The starting design is an antibody Fv directed at an Lrp/AsnC family transcriptional regulator from a Candidatus Bathyarchaeota archaeon. All structures and binding effects described here are predicted by computation, and none has been measured.

Target sequence: MNLKSGSEDEVCEALTEYPEVKEVAVIYGEYDALIKVKTENMKSLDTFIIEKLRSIPNIFLTATMLIAKQYK

Starting design: VH: QVQLVESGGGVVQPGRSLRLSCAASGFTFSDYNMHWVRQAPGKGLEWVAIIYSDGEDKYYADSVKGRFTISRDNSKNTLHLQMNSLRAEDTAIYYCARLGRPFGRGGTLKYDAVWGQGTTVTVSS VL: QSVLTQPPSVSEAPRQRVTISCSGSSSNIGRGSVNWYQQFPGKAPKLLIYYSNNRASGVSDRFSGSKSGTSASLAISGLQSEDEAYYYCAARDLSDNSVVFGGGTKLTVL

Computed backbone of the complex, before any changes:
Amino acid sequence: MNLKSGSEDEVCEALTEYPEVKEVAVIYGEYDALIKVKTENMKSLDTFIIEKLRSIPNIFLTATMLIAKQYK
Amino acid sequence: QVQLVESGGGVVQPGRSLRLSCAASGFTFSDYNMHWVRQAPGKGLEWVAIIYSDGEDKYYADSVKGRFTISRDNSKNTLHLQMNSLRAEDTAIYYCARLGRPFGRGGTLKYDAVWGQGTTVTVSS
Amino acid sequence: QSVLTQPPSVSEAPRQRVTISCSGSSSNIGRGSVNWYQQFPGKAPKLLIYYSNNRASGVSDRFSGSKSGTSASLAISGLQSEDEAYYYCAARDLSDNSVVFGGGTKLTVL
Repeated sequence: MNLKSGSEDEVCEALTEYPEVKEVAVIYGEYDALIKVKTENMKSLDTFIIEKLRSIPNIFLTATMLIAKQYK
Repeated sequence: QVQLVESGGGVVQPGRSLRLSCAASGFTFSDYNMHWVRQAPGKGLEWVAIIYSDGEDKYYADSVKGRFTISRDNSKNTLHLQMNSLRAEDTAIYYCARLGRPFGRGGTLKYDAVWGQGTTVTVSS
Repeated sequence: QSVLTQPPSVSEAPRQRVTISCSGSSSNIGRGSVNWYQQFPGKAPKLLIYYSNNRASGVSDRFSGSKSGTSASLAISGLQSEDEAYYYCAARDLSDNSVVFGGGTKLTVL
């Protein structure tokens, strides 16, 4: 996720309130923050993105990556 | 103007059931998650349950799982707590609480809190 | 079942500074935000601090919050007699989506 400068902590703290969100981190690199999301299926993921994630102000850009296989 | 009013408290025997209600006014109820928080006489606050704004996601404290059910009616602006198999340790003031920012719509990250005055539940033989 | 650990009481003289600690775990304070509530006897709680370090609307700048690791702290400067109350920390546990409160701290202004 790319966030408005100076809003990282408040946006990330608000994201911890969603039941789908399992981890939230401010990161270095092209993106400002990373969240780990767990949903039952792709429809639930789309619902989370459209109805919950998009309701949060100061998020400008998101990129979604699906975990194909978890080793640890 | 924003107001939460609890009702349904009383004195009941162990093993019996009780249903609490909370009437909300002065805000868009369907935009907010709602909580029940209780406080035993002379003790601290204990979180009981949350129900999310759409009524789908619900979570409970371990002490009440399987016995209590949180629910809401967004058309009537009401929150409920169905309490079954009541025990002496459930004796407390039960607060209805709006703890958080709007979940549906809104443009703010600001968190606020509104608490009711509480309703007293006494479980005694 | 889980309780955040707070000192049962703290006391300090007027106009001085006091801190109230709150100790939790990696699944609650470590991953999530911490709120602080003030409660006067016979009254419902009042929000002081949200998201670990933000003051709620109408709360004096004498109150401040901080978080480090699995612990949080509420600081009150310029103590006044009206600050005598119980103070509770609360955090969400991201592992099971529960909420946990601290046991509460009674503040006495000497």

Residues are numbered sequentially along each chain, not by an antibody scheme. Binder residues are labelled heavy or light, and all others belong to the target.

The Fv sits across an acidic helix bearing Glu10, Glu13 and Glu17, and the following loop, which carries Tyr18 and Pro19. Light Tyr51 lies along the helix and hydrogen bonds to Glu17, while light Ser33 engages Glu13 and light Arg92 binds the backbone of Thr16. Heavy Tyr52, heavy Asp57, heavy Tyr59 and light Asn97 gather around Pro19. In CDR-H3, heavy Arg101 and heavy Phe103 meet Tyr18, and heavy Leu109 rests against Glu10, Val11 and Pro57.

## Step 1: light 97

Light p.Asn97Val is predicted to diminish binding. The CDR-L3 asparagine lies against Pro19, but with valine the model cannot place the Fv reliably. A nonpolar side chain might seem a good partner for proline, so the loop may depend on asparagine's polarity or backbone preferences. The mutation is dropped.

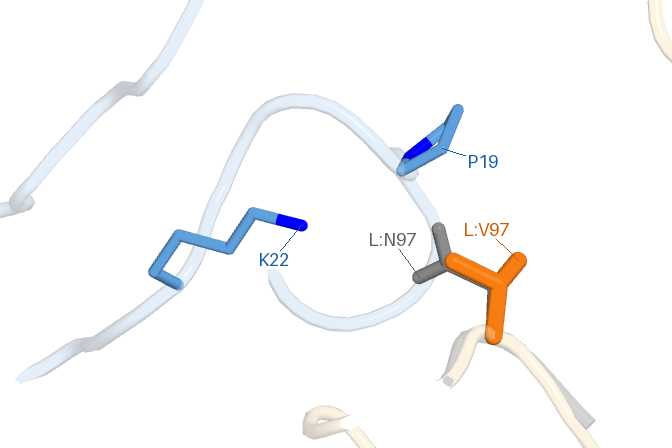
Light p.Asn97Val near Pro19 and Lys22, with the old side chain in gray, the new one in orange and target residues in blue. In every panel, a dashed line is a polar contact in that particular model; a bond that most other predictions lack is treated as absent in the text.

## Step 2: heavy 109 and light 32

Together, heavy p.Leu109Met and light p.Gly32Leu leave predicted binding about the same. Methionine keeps the contacts with Glu10 and Pro57 but loses Val11, while the new CDR-L1 leucine leans on Glu13, which glycine only grazed. The pose shifts, with heavy Asn33 replacing heavy Tyr52 in bonding to the Glu17 backbone. Gains and losses appear to cancel, and the parent sequence is retained.

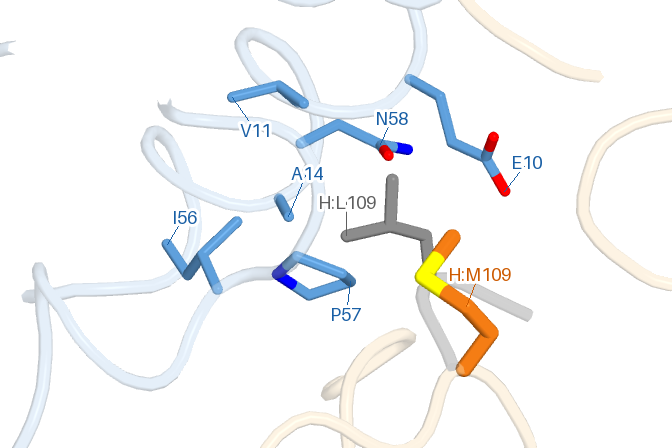
Heavy p.Leu109Met with Glu10, Val11, Ala14, Ile56, Pro57 and Asn58.

## Step 3: light 31

Light p.Arg31Tyr is predicted to be harmless, though it offers no gain. Both side chains only skim Thr16, and the arginine's faint contact with Lys22 disappears. The pose moves and heavy Asn33 picks up hydrogen bonds to Glu17, but the CDR-L1 position itself seems too peripheral to matter. It stays arginine.

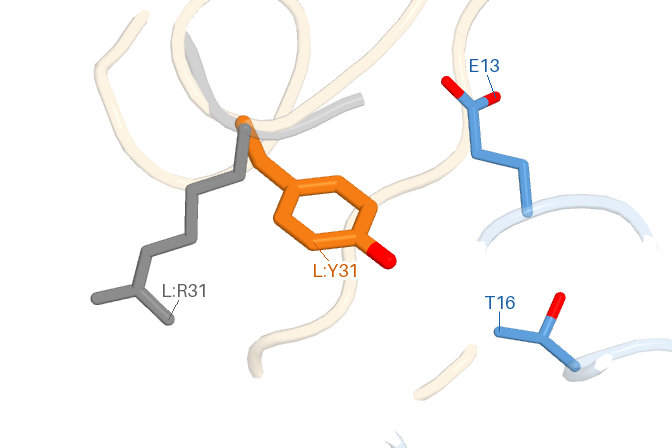
Light p.Arg31Tyr near Glu13 and Thr16, with the old binder laid onto the new pose.

## Step 4: light 97

With light p.Asn97Tyr, the Fv is less likely to bind, by the model. No dependable pose remains to show what replaces the asparagine's contact with Pro19. Since both a small branched residue and a large ring fare poorly, the site may need asparagine's particular shape and polarity. The mutation is discarded.

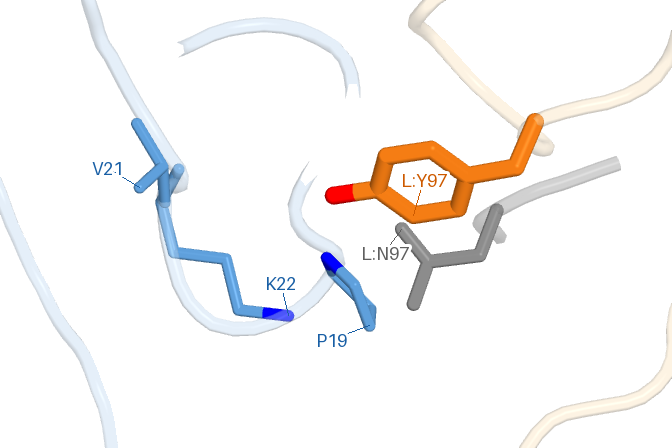
Light p.Asn97Tyr beside Pro19, Val21 and Lys22.

## Step 5: heavy 57 and light 92

The variant carrying heavy p.Asp57Val and light p.Arg92Ser is predicted to bind more weakly. In the parent sequence, the aspartate forms a salt bridge with Lys52, although it also lies near the like charge of Glu20. The arginine bonds to Thr16 and lies against Glu17. Valine cannot form a salt bridge and serine has little reach, so either could explain the uncertain placement of the variant. Neither is kept.

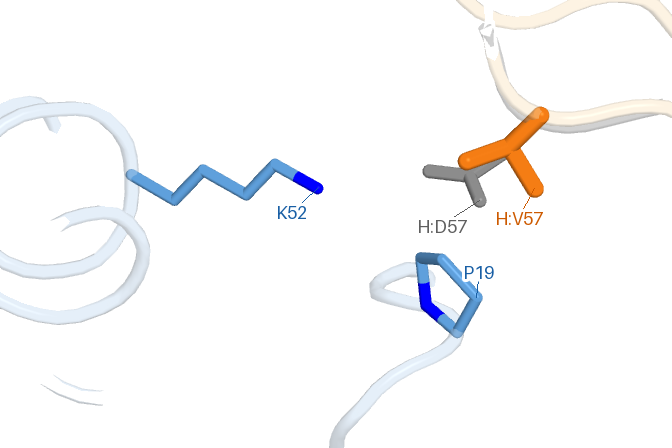
Heavy p.Asp57Val with Pro19 and Lys52, the variant laid onto the earlier design's pose.

## Step 6: heavy 110

Predicted binding is essentially unchanged by heavy p.Lys110Arg. Neither residue makes a lasting contact with the target from this CDR-H3 position, and the charge is conserved. The parent sequence stands.

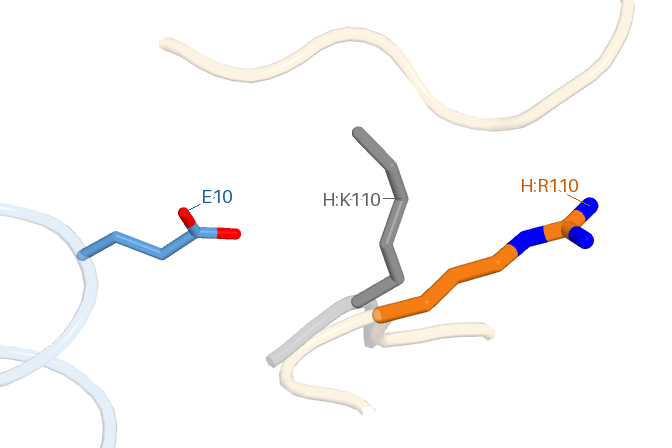
Heavy p.Lys110Arg with Glu10.

## Step 7: light 51 and 97

Combining light p.Tyr51Glu with light p.Asn97Tyr is predicted to be harmful. The CDR-L2 tyrosine spans Glu10, Glu13, Ala14 and Glu17, where a further carboxylate would probably be repelled. However, the mutation at light 97 already unsettles the pose alone, so the lack of a credible complex cannot be attributed to the glutamate. Both are dropped.

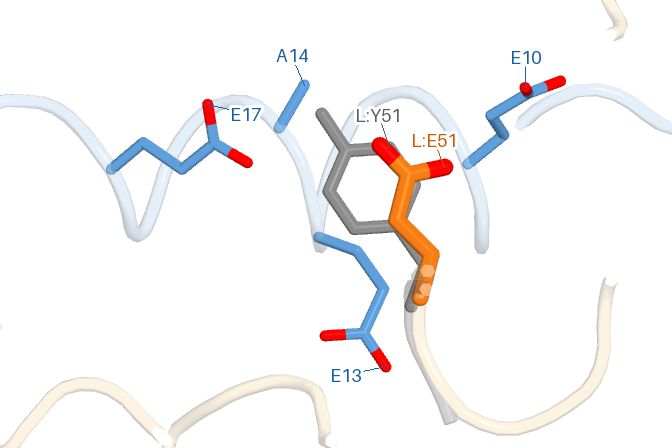
Light p.Tyr51Glu with Glu10, Glu13, Ala14 and Glu17, the variant laid onto the earlier design's pose.

## Step 8: heavy 107 and 111

Predicted binding is weaker with heavy p.Gly107Asn and heavy p.Tyr111Leu. The glycine only brushes Pro57, while the tyrosine rests against Glu17, and the variant has no well-defined pose. Restricting the CDR-H3 backbone or removing the aromatic ring could be responsible, and this step cannot separate them. The parent sequence is kept.

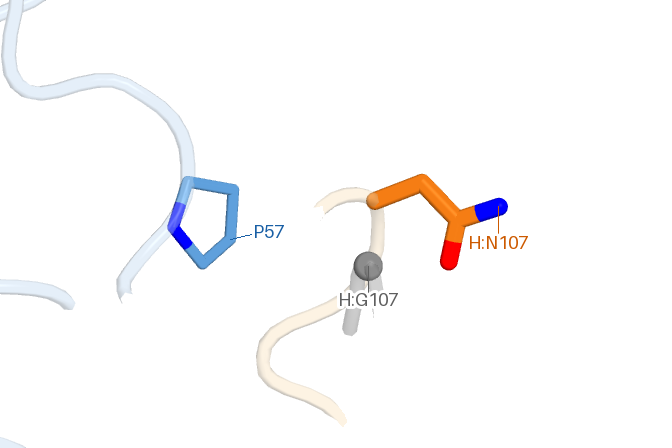
Heavy p.Gly107Asn near Pro57.

## Step 9: heavy 101 and light 51

Heavy p.Arg101Lys and light p.Tyr51His jointly make the Fv less likely to bind, by the model. The arginine contacts Ala14 and hydrogen bonds to Tyr18, and the tyrosine covers the acidic helix. The variant cannot be positioned with confidence. Histidine may be too short to reproduce the tyrosine's bond to Glu17, but the lysine could also contribute. Neither is carried forward.

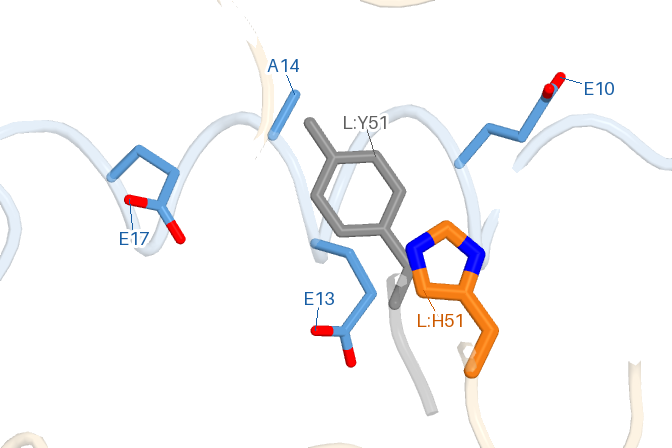
Light p.Tyr51His with Glu10, Glu13, Ala14 and Glu17.

## Step 10: heavy 107

On its own, heavy p.Gly107Asp is predicted to diminish binding. The glycine's marginal contact with Pro57 hardly explains why the pose becomes unreliable. CDR-H3 may need glycine's backbone freedom here, which would also fit the asparagine variant in step 8. Glycine stays.

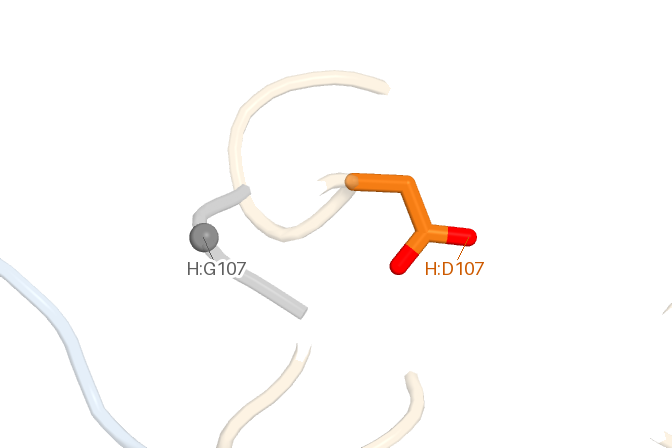
Heavy p.Gly107Asp, with the variant laid onto the earlier design's pose and no target residue close enough to be drawn.

## Step 11: heavy 59 and light 32

The pairing of heavy p.Tyr59Phe and light p.Gly32Tyr is predicted to be neutral. Phenylalanine does not maintain the contact with Pro19, although heavy Asp54 gains one. The new light-chain tyrosine settles against Glu13 as light Tyr51 loses touch with it. As in step 2, added bulk at light 32 accompanies an exchange of contacts without net benefit, and the pair is not adopted.

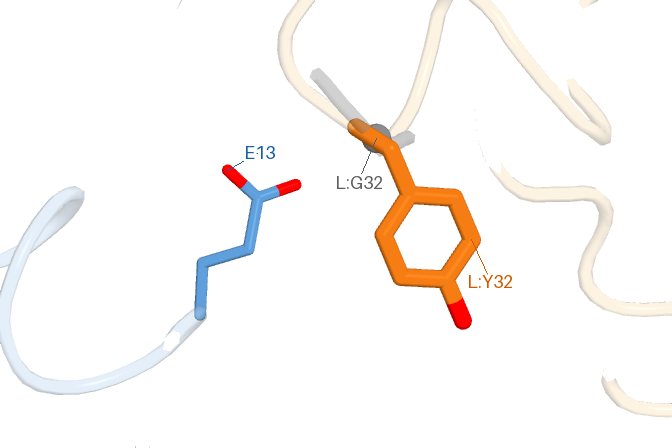
Light p.Gly32Tyr beside Glu13, with the old binder laid onto the new pose.

## Step 12: light 92

Light p.Arg92Lys is predicted to boost binding. Arginine bonds to the Thr16 backbone and merely lies against Glu17, whereas lysine hydrogen bonds to Thr16 and forms a salt bridge with Glu17. Both are positive, so the gain probably reflects better placement of the charge by lysine's compact tip. Light Tyr51 loses its contact with Ala14, evidently at little cost. This variant becomes the parent sequence.

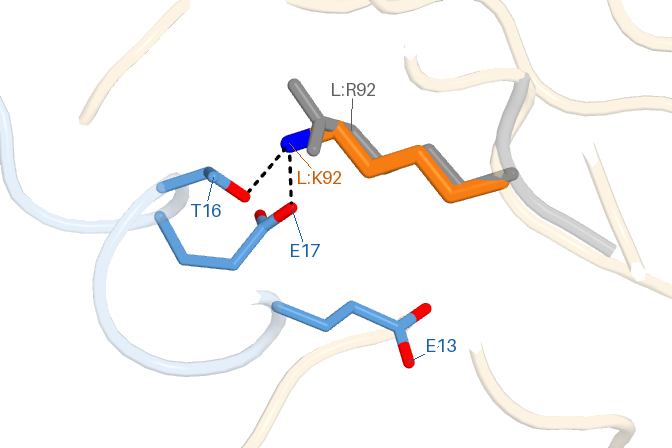
Light p.Arg92Lys with Glu13, Thr16 and Glu17, the old binder laid onto the new pose.

## Step 13: heavy 57 and 104

Heavy p.Asp57Gln with heavy p.Gly104Ser makes no appreciable difference to predicted binding. In the current parent sequence, the aspartate only skirts Pro19 and Lys22, while glutamine hydrogen bonds to the Pro19 backbone. Serine makes fuller contact with Ser55 than glycine does. The new contacts do not explain the flat result, and neither mutation is kept.

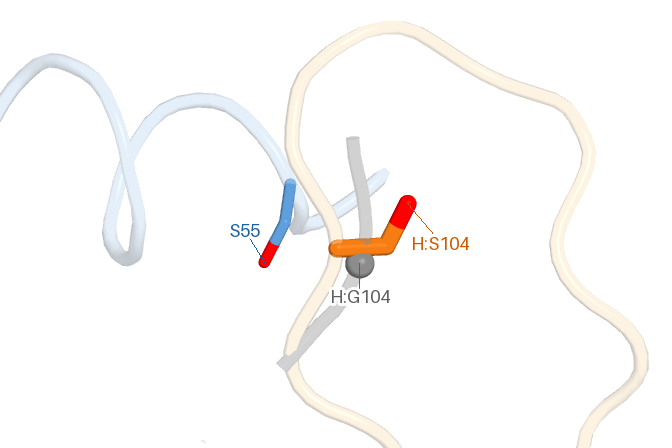
Heavy p.Gly104Ser beside Ser55.

## Step 14: heavy 103 and light 94

With heavy p.Phe103Leu and light p.Leu94Phe, the Fv is predicted to bind more tightly. Leucine retains the phenylalanine's contact with Tyr18, adds Glu17, and hydrogen bonds through its backbone to Lys52. The new CDR-L3 phenylalanine lies against Glu13, which the old leucine scarcely reached.

Nearby, heavy Arg105 meets Glu51 and heavy Gly106 forms a backbone-to-backbone hydrogen bond with it. The smaller residue at heavy 103 may let CDR-H3 settle against this second helix, but neither mutation is tested alone. Both enter the parent sequence.

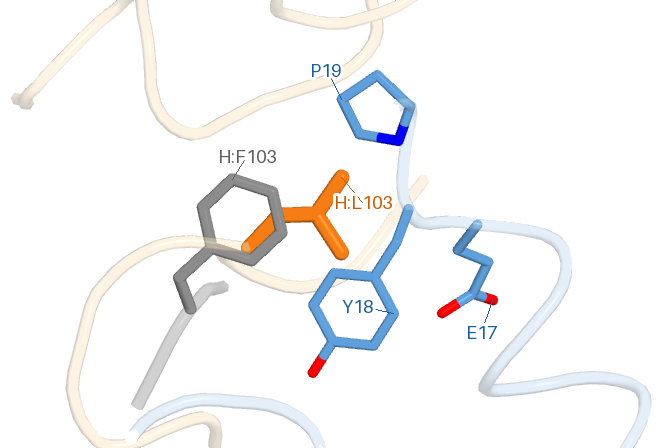
Heavy p.Phe103Leu with Glu17, Tyr18 and Pro19, the old binder laid onto the new pose.

## Step 15: heavy 101 and light 33

Predicted binding is stronger after heavy p.Arg101Asn and light p.Ser33Thr. Threonine preserves the serine's backbone and side-chain hydrogen bonds to Glu13 and adds close contact with Asp9, Glu10 and Glu13, plausibly through its extra methyl group. Light Lys67, in the framework, gains a salt bridge with Asp9.

Asparagine gives up the salt bridge that the arginine makes with Glu17 in the parent sequence, and only grazes Ala14. Heavy Asp57 also loses a salt bridge with Lys22, and heavy Leu109 leaves Pro57. The light-chain gains may outweigh these losses, though the credit belongs to the pair. Both are carried forward.

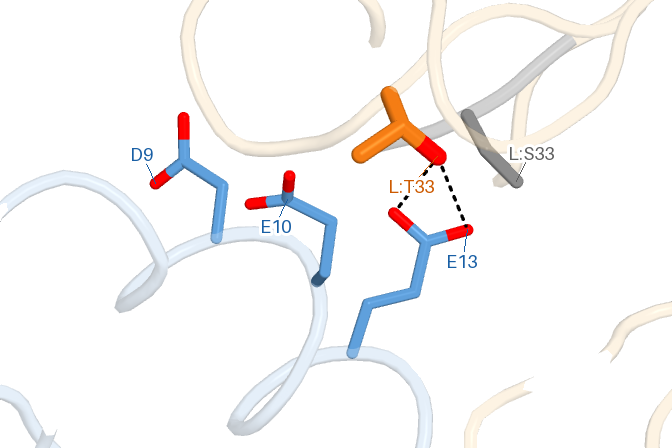
Light p.Ser33Thr with Asp9, Glu10 and Glu13.

## Step 16: heavy 103 and light 33

Heavy p.Leu103Ser together with light p.Thr33Gly is predicted to diminish binding sharply. Serine keeps Tyr18 and the backbone bond to Lys52 but loses Glu17. Glycine retains only its backbone bond to Glu13. The links from heavy Gly106 to Glu51 and from light Lys67 to Asp9 also disappear, and the return of several earlier contacts does not compensate. Backbone bonds alone seem insufficient without side chains to fill these sites. Both mutations are rejected.

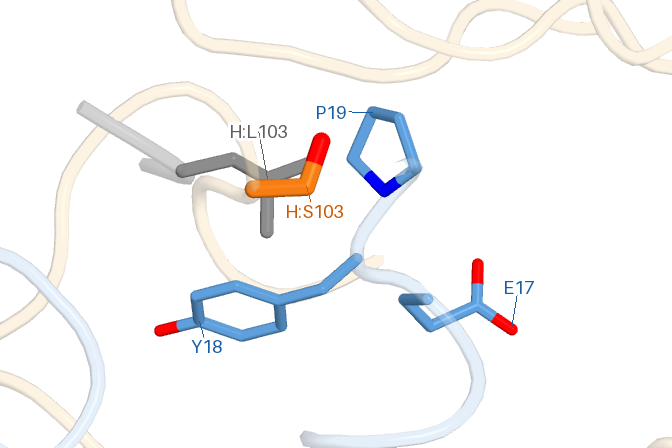
Heavy p.Leu103Ser with Glu17, Tyr18 and Pro19.

## The resulting design

The best design is that of step 15, which carries heavy p.Arg101Asn and p.Phe103Leu, and light p.Ser33Thr, p.Arg92Lys and p.Leu94Phe. It is predicted to bind much more tightly than the starting design, and its interface is modelled with confidence.

Final design: VH: QVQLVESGGGVVQPGRSLRLSCAASGFTFSDYNMHWVRQAPGKGLEWVAIIYSDGEDKYYADSVKGRFTISRDNSKNTLHLQMNSLRAEDTAIYYCARLGNPLGRGGTLKYDAVWGQGTTVTVSS VL: QSVLTQPPSVSEAPRQRVTISCSGSSSNIGRGTVNWYQQFPGKAPKLLIYYSNNRASGVSDRFSGSKSGTSASLAISGLQSEDEAYYYCAAKDFSDNSVVFGGGTKLTVL

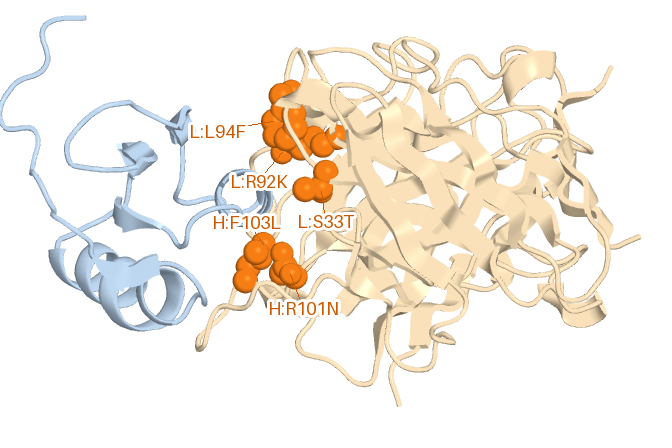
The whole final complex, with the target in pale blue, the binder in pale orange and side chains that differ from the start as orange spheres.

## What this target wants

The predictions favor a binder that meets the acidic helix with well-placed positive charges and hydrogen-bonding groups. Lysine at light 92 pairs with Glu17, lysine at light 67 pairs with Asp9, threonine at light 33 grips Glu13, and heavy Asn33 bonds to Glu17. Placement seems to matter more than total charge, since heavy Arg101 can be given up.

They also favor close-fitting nonpolar and aromatic side chains: heavy Leu103 and heavy Tyr52 against Glu17 and Tyr18, heavy Leu109 against Val11 and Ile56, and light Phe94 against Glu13. Heavy Arg105 and heavy Gly106 extend the interface to Glu51.

The clearest changes to avoid, by the model, are valine or tyrosine at light 97, aspartate in place of heavy Gly107, and shrinking heavy 103 and light 33 together. Light Tyr51 is best left in place, although its replacements are tested only in pairs. The mutations tried at the margins, including light 31, light 32 and heavy 110, bring no predicted benefit.